Interviewer: What is the target, and where does the binder sit?

Designer: It is an acyl carrier protein from Sphingomonadales. The binder, a nanobody, covers a mostly helical surface with exposed hydrophobic side chains and charged ones around them. Every structure and outcome here is computed rather than measured.

Interviewer: The target sequence is MPVVTIEQLGEIVRDVFDDEVAEITEETTARDVEGWDSLNHIRFMVTVEQRFNVRFTSREVESLHNVGDLLKALNSKSPS

The starting nanobody, numbered sequentially along its chain, is QVQLVESGGGSVQAGGSLRLSCAASGSINDNFIWGWFRQAPGKEREGVAALHDGRGLTYYANSVKGRFTVSLDNAKNTVYLQMNSLKPEDTALYYCAAQRIRMTGSTVTPLEVYWGQGTQVTVSA

The predicted pose of the binder on its target:
């Protein structure tokens, strides 16, 4: 499976939050994105799972503090 | 459509527990994201917890982690919020919300959001 890129995650952020975010970096957190509430958080994670054919547990999601953590978690999973 | 009715609110002393219920009526399937929100007087509404049962995902605000648990009983179309170790700062009007989504291929499309009328939680020192 190809390596997940920060550009791909940025596309998902823009799609989910309908907001123009100047740049998404590995240090970007939910607090940096307008409109990031609890429902949109879950929708973002479901969209990530669907797009990359992976699954997260709630514990894994709670351990993610920024986009960099998410990127590492995605690239460490074994999607088939 | 979908109607949401919250219950289980009330008054409790700090350190106590309450369980809120949100009963959904209408046509419900596993394409919903469920959420609990709260609004204290003079403050903006904030998301407290959310869940998607089909993907096994939950979310909790940092202020409630370890104290609150969201769950869904699909047979009853009811979402619960178990609130333990309550603090005076948890005092608020609590709302249930449900967002219908559509999953098609690699796309997740947001559809209509439904809101309950709210149930009051008051935590005294």

Our reference is the best design so far, initially this one. Does Leu57 to Ser make a better or worse binder? This CDR2 leucine rests against the target's Met45, Glu49 and Phe56.

Designer: A far worse binder, by prediction. No reliable pose emerges. Small, polar serine probably cannot replace leucine's hydrophobic contact.

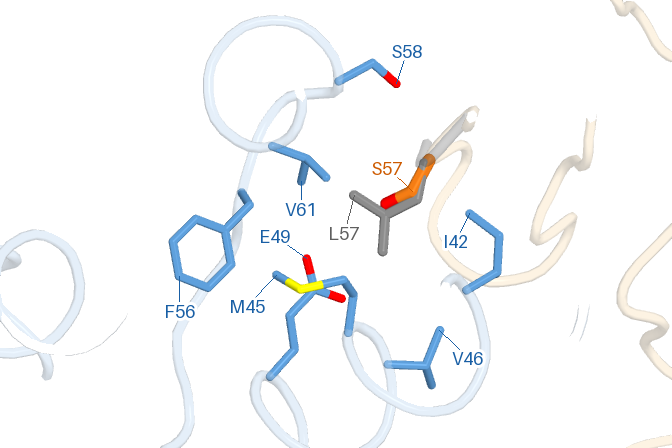
Leu57 to Ser, laid onto the reference pose near Met45, Glu49 and Phe56, with the old side chain gray, the new one orange and target residues blue. The close-ups each come from a single predicted structure, whose polar contacts are dashed; a bond that most other predictions lack is treated as absent in the text.

Interviewer: Ile33 in CDR1 lies against the target's Leu39, Ile42 and Arg43. Is Ile33 to Arg likely to gain or lose affinity?

Designer: Likely to lose a great deal, and its placement is uncertain. Arginine would bring a long, charged chain to a hydrophobic patch beside the already positive Arg43.

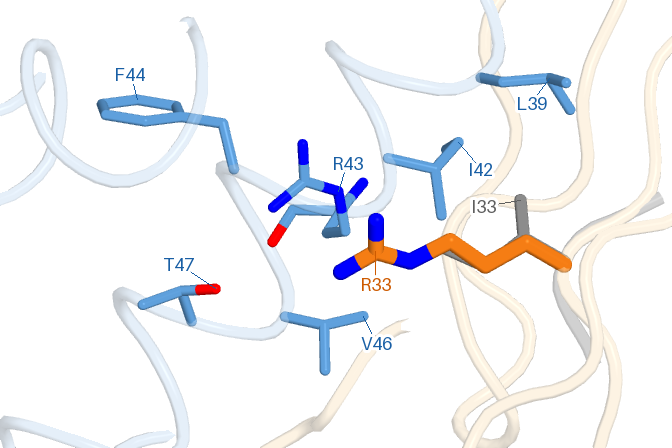
Ile33 to Arg, laid onto the reference pose near the target's Leu39, Ile42 and Arg43.

Interviewer: Back at the leucine against the target's Met45 and Phe56, does Leu57 to Gln help or hurt?

Designer: It hurts predicted binding, again with no dependable pose. Glutamine is nearer leucine's size, but its polar amide presumably suits those neighbours poorly.

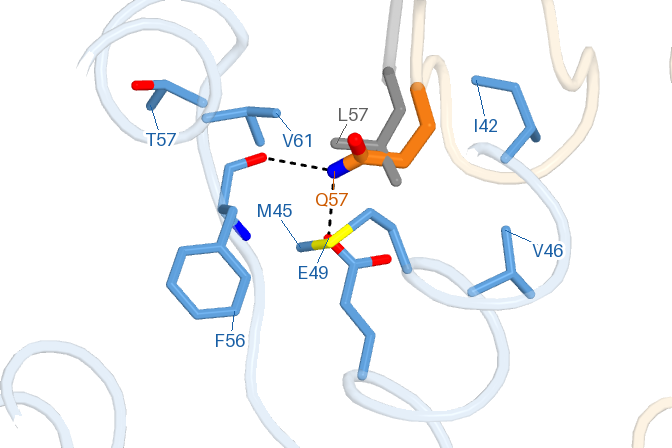
Leu57 to Gln beside the target's Met45, Glu49 and Phe56.

Interviewer: Is Ile33 to Thr bad news for that contact with the target's Leu39, Ile42 and Arg43?

Designer: Yes, the prediction is worse and the pose unresolved. Threonine keeps the branching, but its hydroxyl may be costly to bury there.

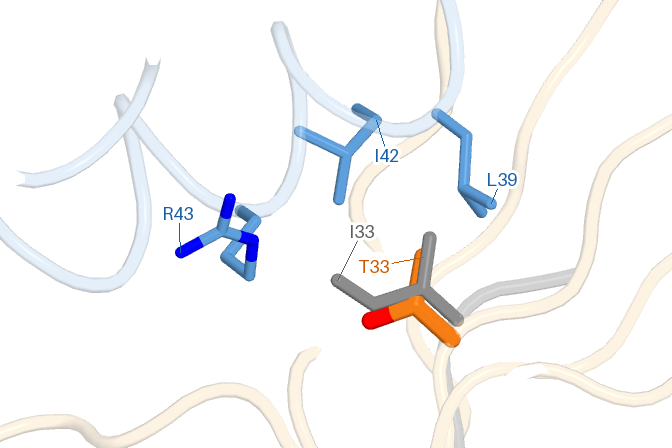
Ile33 to Thr beside the target's Leu39, Ile42 and Arg43.

Interviewer: Gly35 in CDR1 only grazes the target's Leu39. How does Gly35 to Trp affect recognition?

Designer: Modelled recognition suffers. There is no trustworthy pose to inspect, but the large ring may simply lack room.

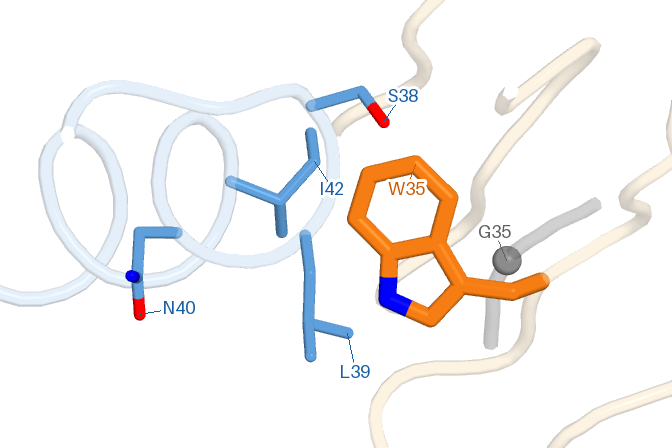
Gly35 to Trp near the target's Ser38, Leu39 and Ile42.

Interviewer: Take Leu57 to Ile with Pro110 to Ile. The leucine meets the target's Met45, Glu49 and Phe56, and the CDR3 proline meets Arg43. Better or worse?

Designer: A worse binder is predicted. Ile57 touches Ile42 and Val61 instead, Ile110 still meets Arg43, and the binder's Val108 loses Gln50. Shape may matter alongside hydrophobicity, though neither substitution can be blamed individually.

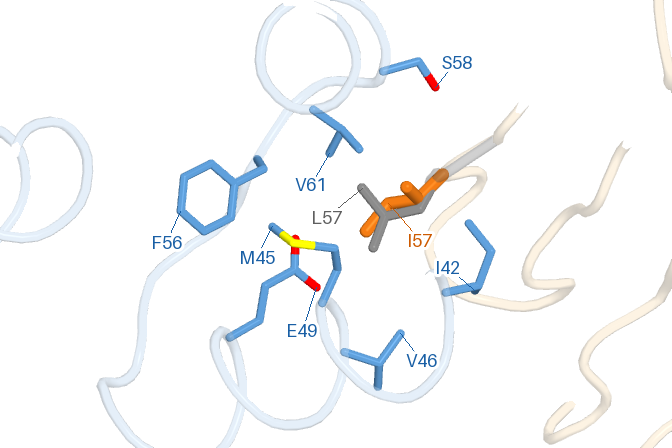
Leu57 to Ile among the target's Ile42, Met45, Phe56 and Val61.

Interviewer: Now Ile33 to Val with Gly56 to Asn. The isoleucine contacts the target's Leu39, Ile42 and Arg43, while the CDR2 glycine's backbone hydrogen-bonds to Ser58. Is affinity gained or lost?

Designer: Likely neither; predicted affinity holds. Val33 keeps Leu39 and Ile42 but not Arg43, and the binder's Arg55 loses contact with the target's Arg55. Asn56 retains the backbone bond, which needs no particular side chain. The reference stays.

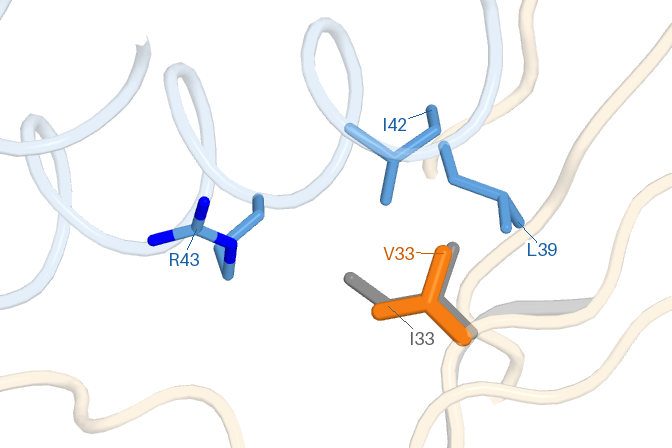
Ile33 to Val beside the target's Leu39, Ile42 and Arg43.

Interviewer: Gly105 in CDR3 makes a backbone hydrogen bond to the target's Gln50. Does Gly105 to Met help or hurt?

Designer: It hurts badly in the prediction, leaving no credible pose. The loop may need glycine's compactness or unusual backbone angles to make that bond.

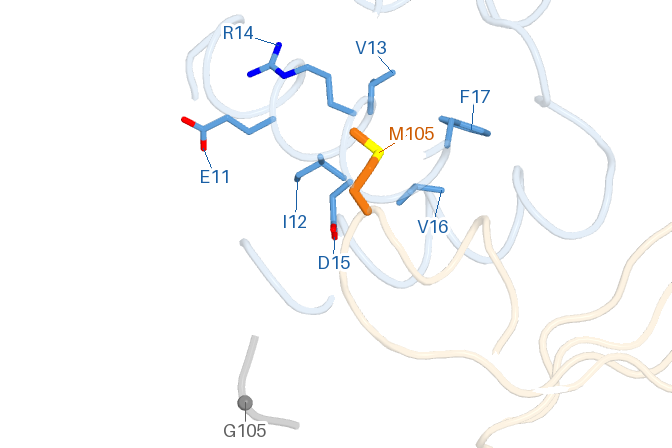
Gly105 to Met, laid onto the reference pose, with the target's Glu11 through Phe17 drawn.

Interviewer: Is Ile33 to Val alone bad news, given the isoleucine's contacts with the target's Leu39, Ile42 and Arg43?

Designer: Neither good nor bad, as modelled, so Ile33 stays. Valine gives up Arg43, but the binder's Gln99 and Ile101 pick it up, and Ala50 reaches Ile42. Since similarly sized threonine fares worse, nonpolar character seems to matter here.

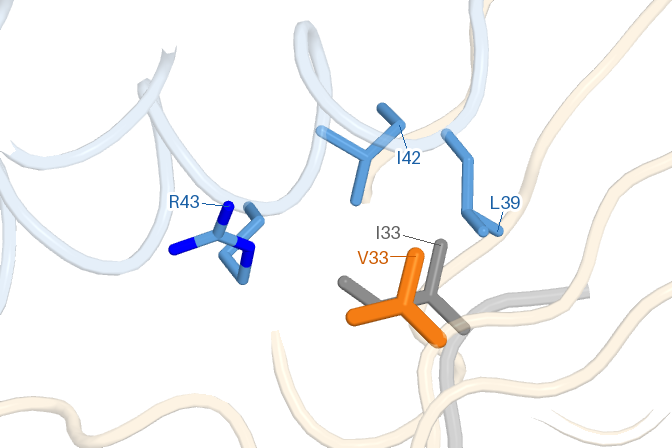
Ile33 to Val, on its own, near the target's Leu39, Ile42 and Arg43.

Interviewer: What do Gly56 to Ser and Val108 to Glu do to recognition? The glycine bonds to the target's Ser58, and the CDR3 valine nestles against Arg43, Val46, Thr47 and Gln50.

Designer: Predicted recognition suffers, and the pose is uncertain. Burying a charge against Val46 is a plausible cause, but serine could contribute too.

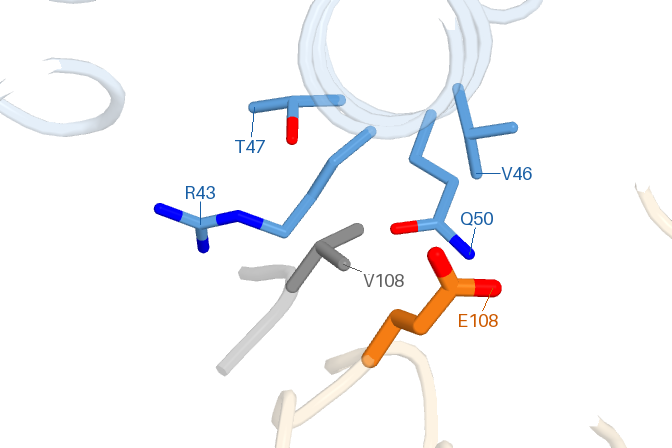
Val108 to Glu near the target's Arg43, Val46, Thr47 and Gln50.

Interviewer: Pro110 leans on the target's Arg43. Does Pro110 to Lys make a better or worse binder?

Designer: A better one, by prediction, and it becomes the reference. Lysine still lies against Arg43 despite their like charges. The binder's Val108 gains a backbone hydrogen bond to Arg43 but loses Gln50, and Leu57 loses Phe56. Removing proline may let the loop settle differently, though these mixed changes don't clearly explain the gain.

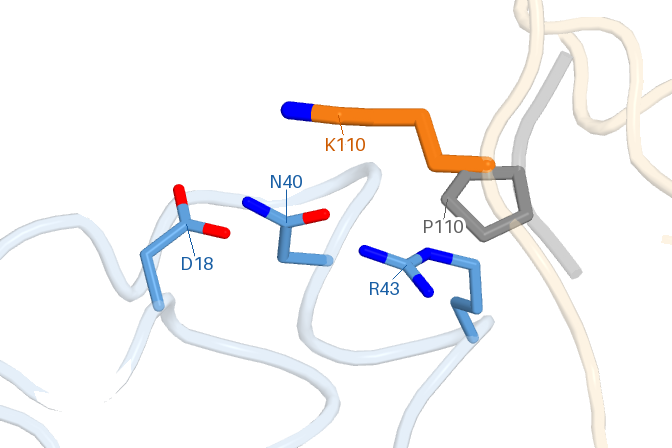
Pro110 to Lys near the target's Asp18, Asn40 and Arg43.

Interviewer: Next, Met103 to Ile with Val113 to Leu, both in CDR3. The methionine now just brushes the target's Val46 and Gln50, and the valine has no lasting contact. Gain or loss?

Designer: Likely a gain in affinity, and both carry forward. Ile103 sits against Gln50, and Leu113 grazes Leu39. The binder's Val108 regains Gln50 but loses its bond to Arg43, Ser106 leaves Arg51, and Lys110 forms a salt bridge with Asp18. The loop seems to reseat, and the credit belongs to the pair.

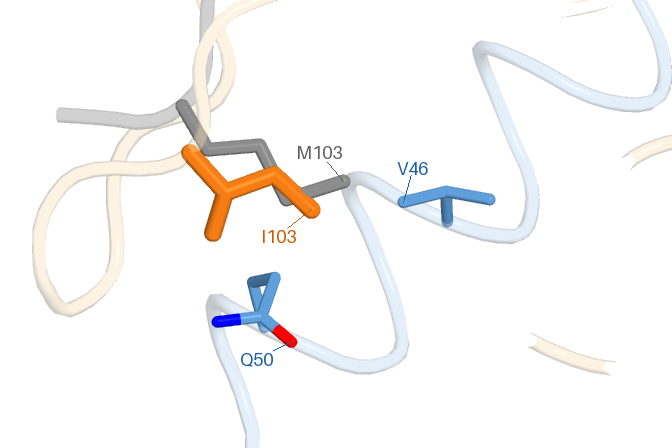
Met103 to Ile beside the target's Val46 and Gln50.

Interviewer: Lys110 now pairs with the target's Asp18 and lies along Arg43. Does the reversal, Lys110 to Pro, help or hurt?

Designer: It hurts computed binding. Proline keeps Arg43 but cannot make the salt bridge, suggesting that the charge pair contributes in this reference.

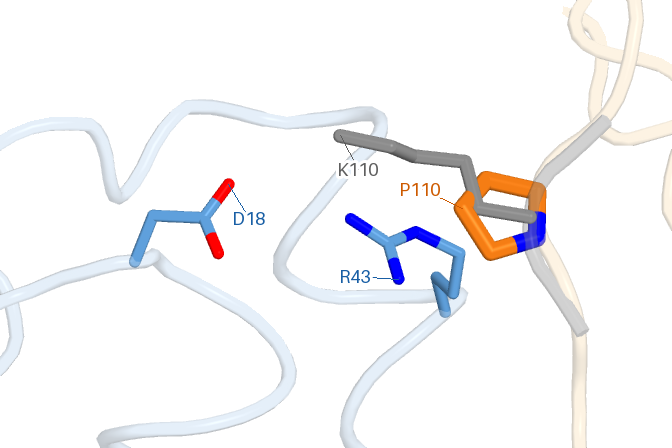
Lys110 to Pro near the target's Asp18 and Arg43.

Interviewer: Leu57 now lightly touches many target residues, including Ile42, Met45, Glu49, Phe56 and Val61. Is Leu57 to Asp bad news?

Designer: Yes, predicted binding weakens. Aspartate contacts Ile42 but sits near the negative Glu49, and the binder's Gly56 and Thr58 lose their backbone bonds to Ser58. Repulsion and lost hydrophobic cover probably outweigh new contacts elsewhere.

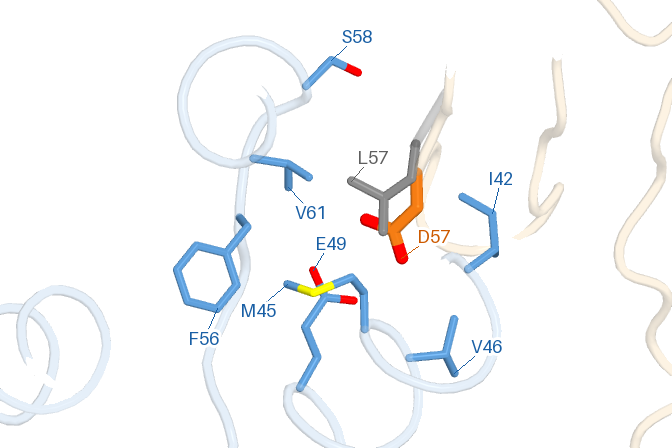
Leu57 to Asp near the target's Ile42, Glu49 and Ser58.

Interviewer: How does recognition respond to Leu57 to Arg with Val108 to Trp? The leucine has those same light contacts, and the valine meets the target's Val46, Thr47 and Gln50.

Designer: It suffers severely in the model, with no settled pose. Both replacements are bulkier and one is charged, so either could disrupt the fit.

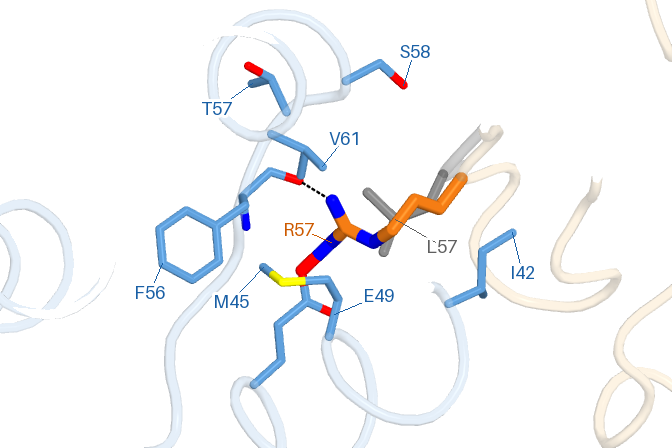
Leu57 to Arg near the target's Met45, Glu49 and Phe56.

Interviewer: At that valine on the target's Val46, Thr47 and Gln50, does Val108 to Pro make a better or worse binder?

Designer: A worse one is expected. Proline keeps Val46 and Thr47, drops Gln50, and adds contact and a backbone bond with Arg43. CDR2 gains some packing, but the binder's Ile103 loses Gln50, Phe37 loses Asp37, and Lys110 loses Asp18. The rigid ring may shift the loop unfavorably.

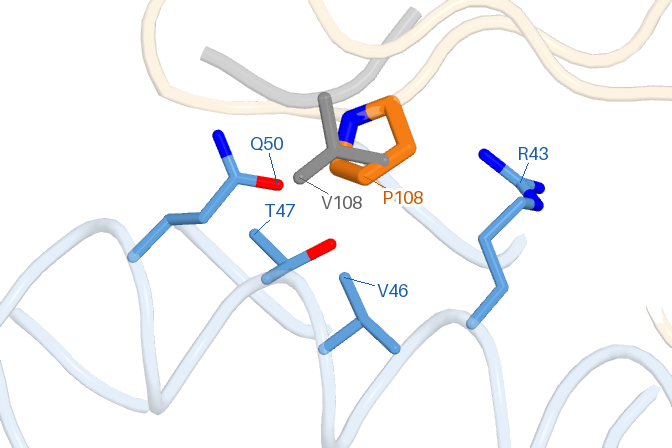
Val108 to Pro beside the target's Arg43, Val46, Thr47 and Gln50.

Interviewer: His52 in CDR2 rests on the target's Val46. Is His52 to Phe likely to gain or lose affinity?

Designer: Likely to gain, and it becomes the reference. Phenylalanine keeps Val46, and its nonpolar ring probably suits valine better. The binder's Leu57 settles against Ser58 and Val61, Arg55 trades a hydrogen bond to Gln50 for one to Phe56's backbone, and Gly56 loses its bond to Ser58.

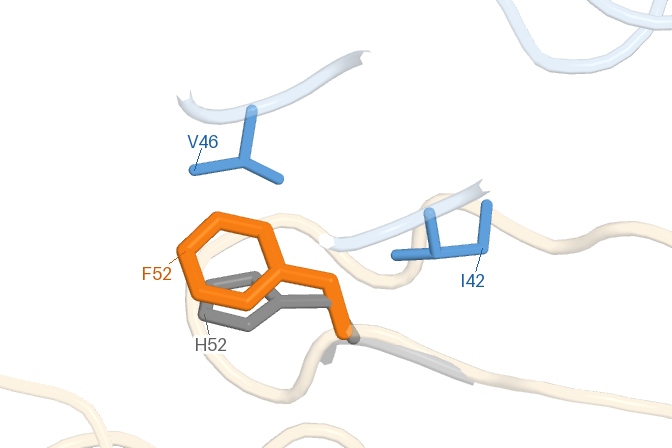
His52 to Phe beside the target's Ile42 and Val46.

Interviewer: The binder's Arg55, in CDR2, forms a salt bridge with the target's Glu49, bonds to Phe56's backbone and lies against the target's own Arg55. Does Arg55 to Lys help or hurt?

Designer: It hurts predicted binding. Lysine loses all three interactions yet stays near that positive charge. The binder's Gly56 regains Ser58, but Ala50 and Leu57 lose packing. Arginine's broad, multiply bonding tip apparently offers more than charge alone.

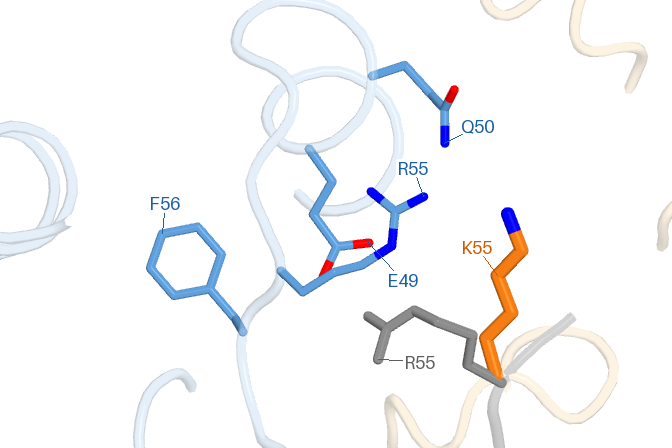
Arg55 to Lys near the target's Glu49, Arg55 and Phe56.

Interviewer: Which design is best overall?

Designer: The one combining His52 to Phe, Met103 to Ile, Pro110 to Lys and Val113 to Leu. It is predicted to bind far better than the start, with a confidently modelled interface.

Its sequence is QVQLVESGGGSVQAGGSLRLSCAASGSINDNFIWGWFRQAPGKEREGVAALFDGRGLTYYANSVKGRFTVSLDNAKNTVYLQMNSLKPEDTALYYCAAQRIRITGSTVTKLELYWGQGTQVTVSA

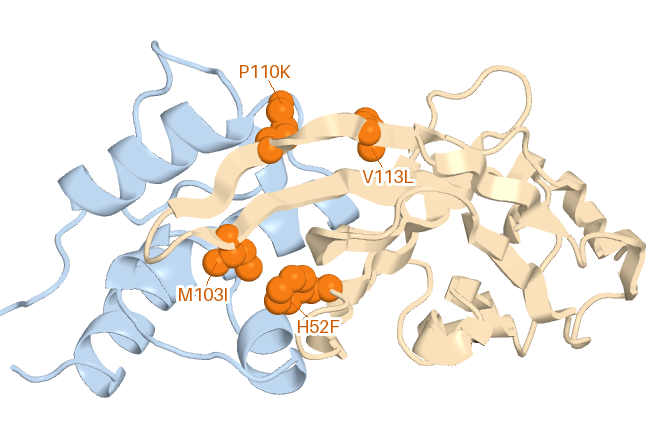
The final complex, with the target pale blue, the binder pale orange and side chains that differ from the start as orange spheres.

Interviewer: What does this target want from a binder?

Designer: The predictions favor hydrophobic cover over the target's Leu39, Ile42, Val46 and Val61. On the binder, that means isoleucine or valine at 33, phenylalanine at 52, leucine at 57 and valine at 108. Ile103 and Leu113 are supported only as a pair. The binder's Phe37, Thr58 and Tyr59 also contact the target, though no substitution tests them.

Around that core, the predictions favor the binder's Arg55 reaching the target's Glu49 and Lys110 reaching Asp18, even with target arginines nearby. They disfavor polar or charged side chains at binder positions 33 and 57, proline at 108 or 110, lysine at 55, and bulky replacements for Gly35 or Gly105.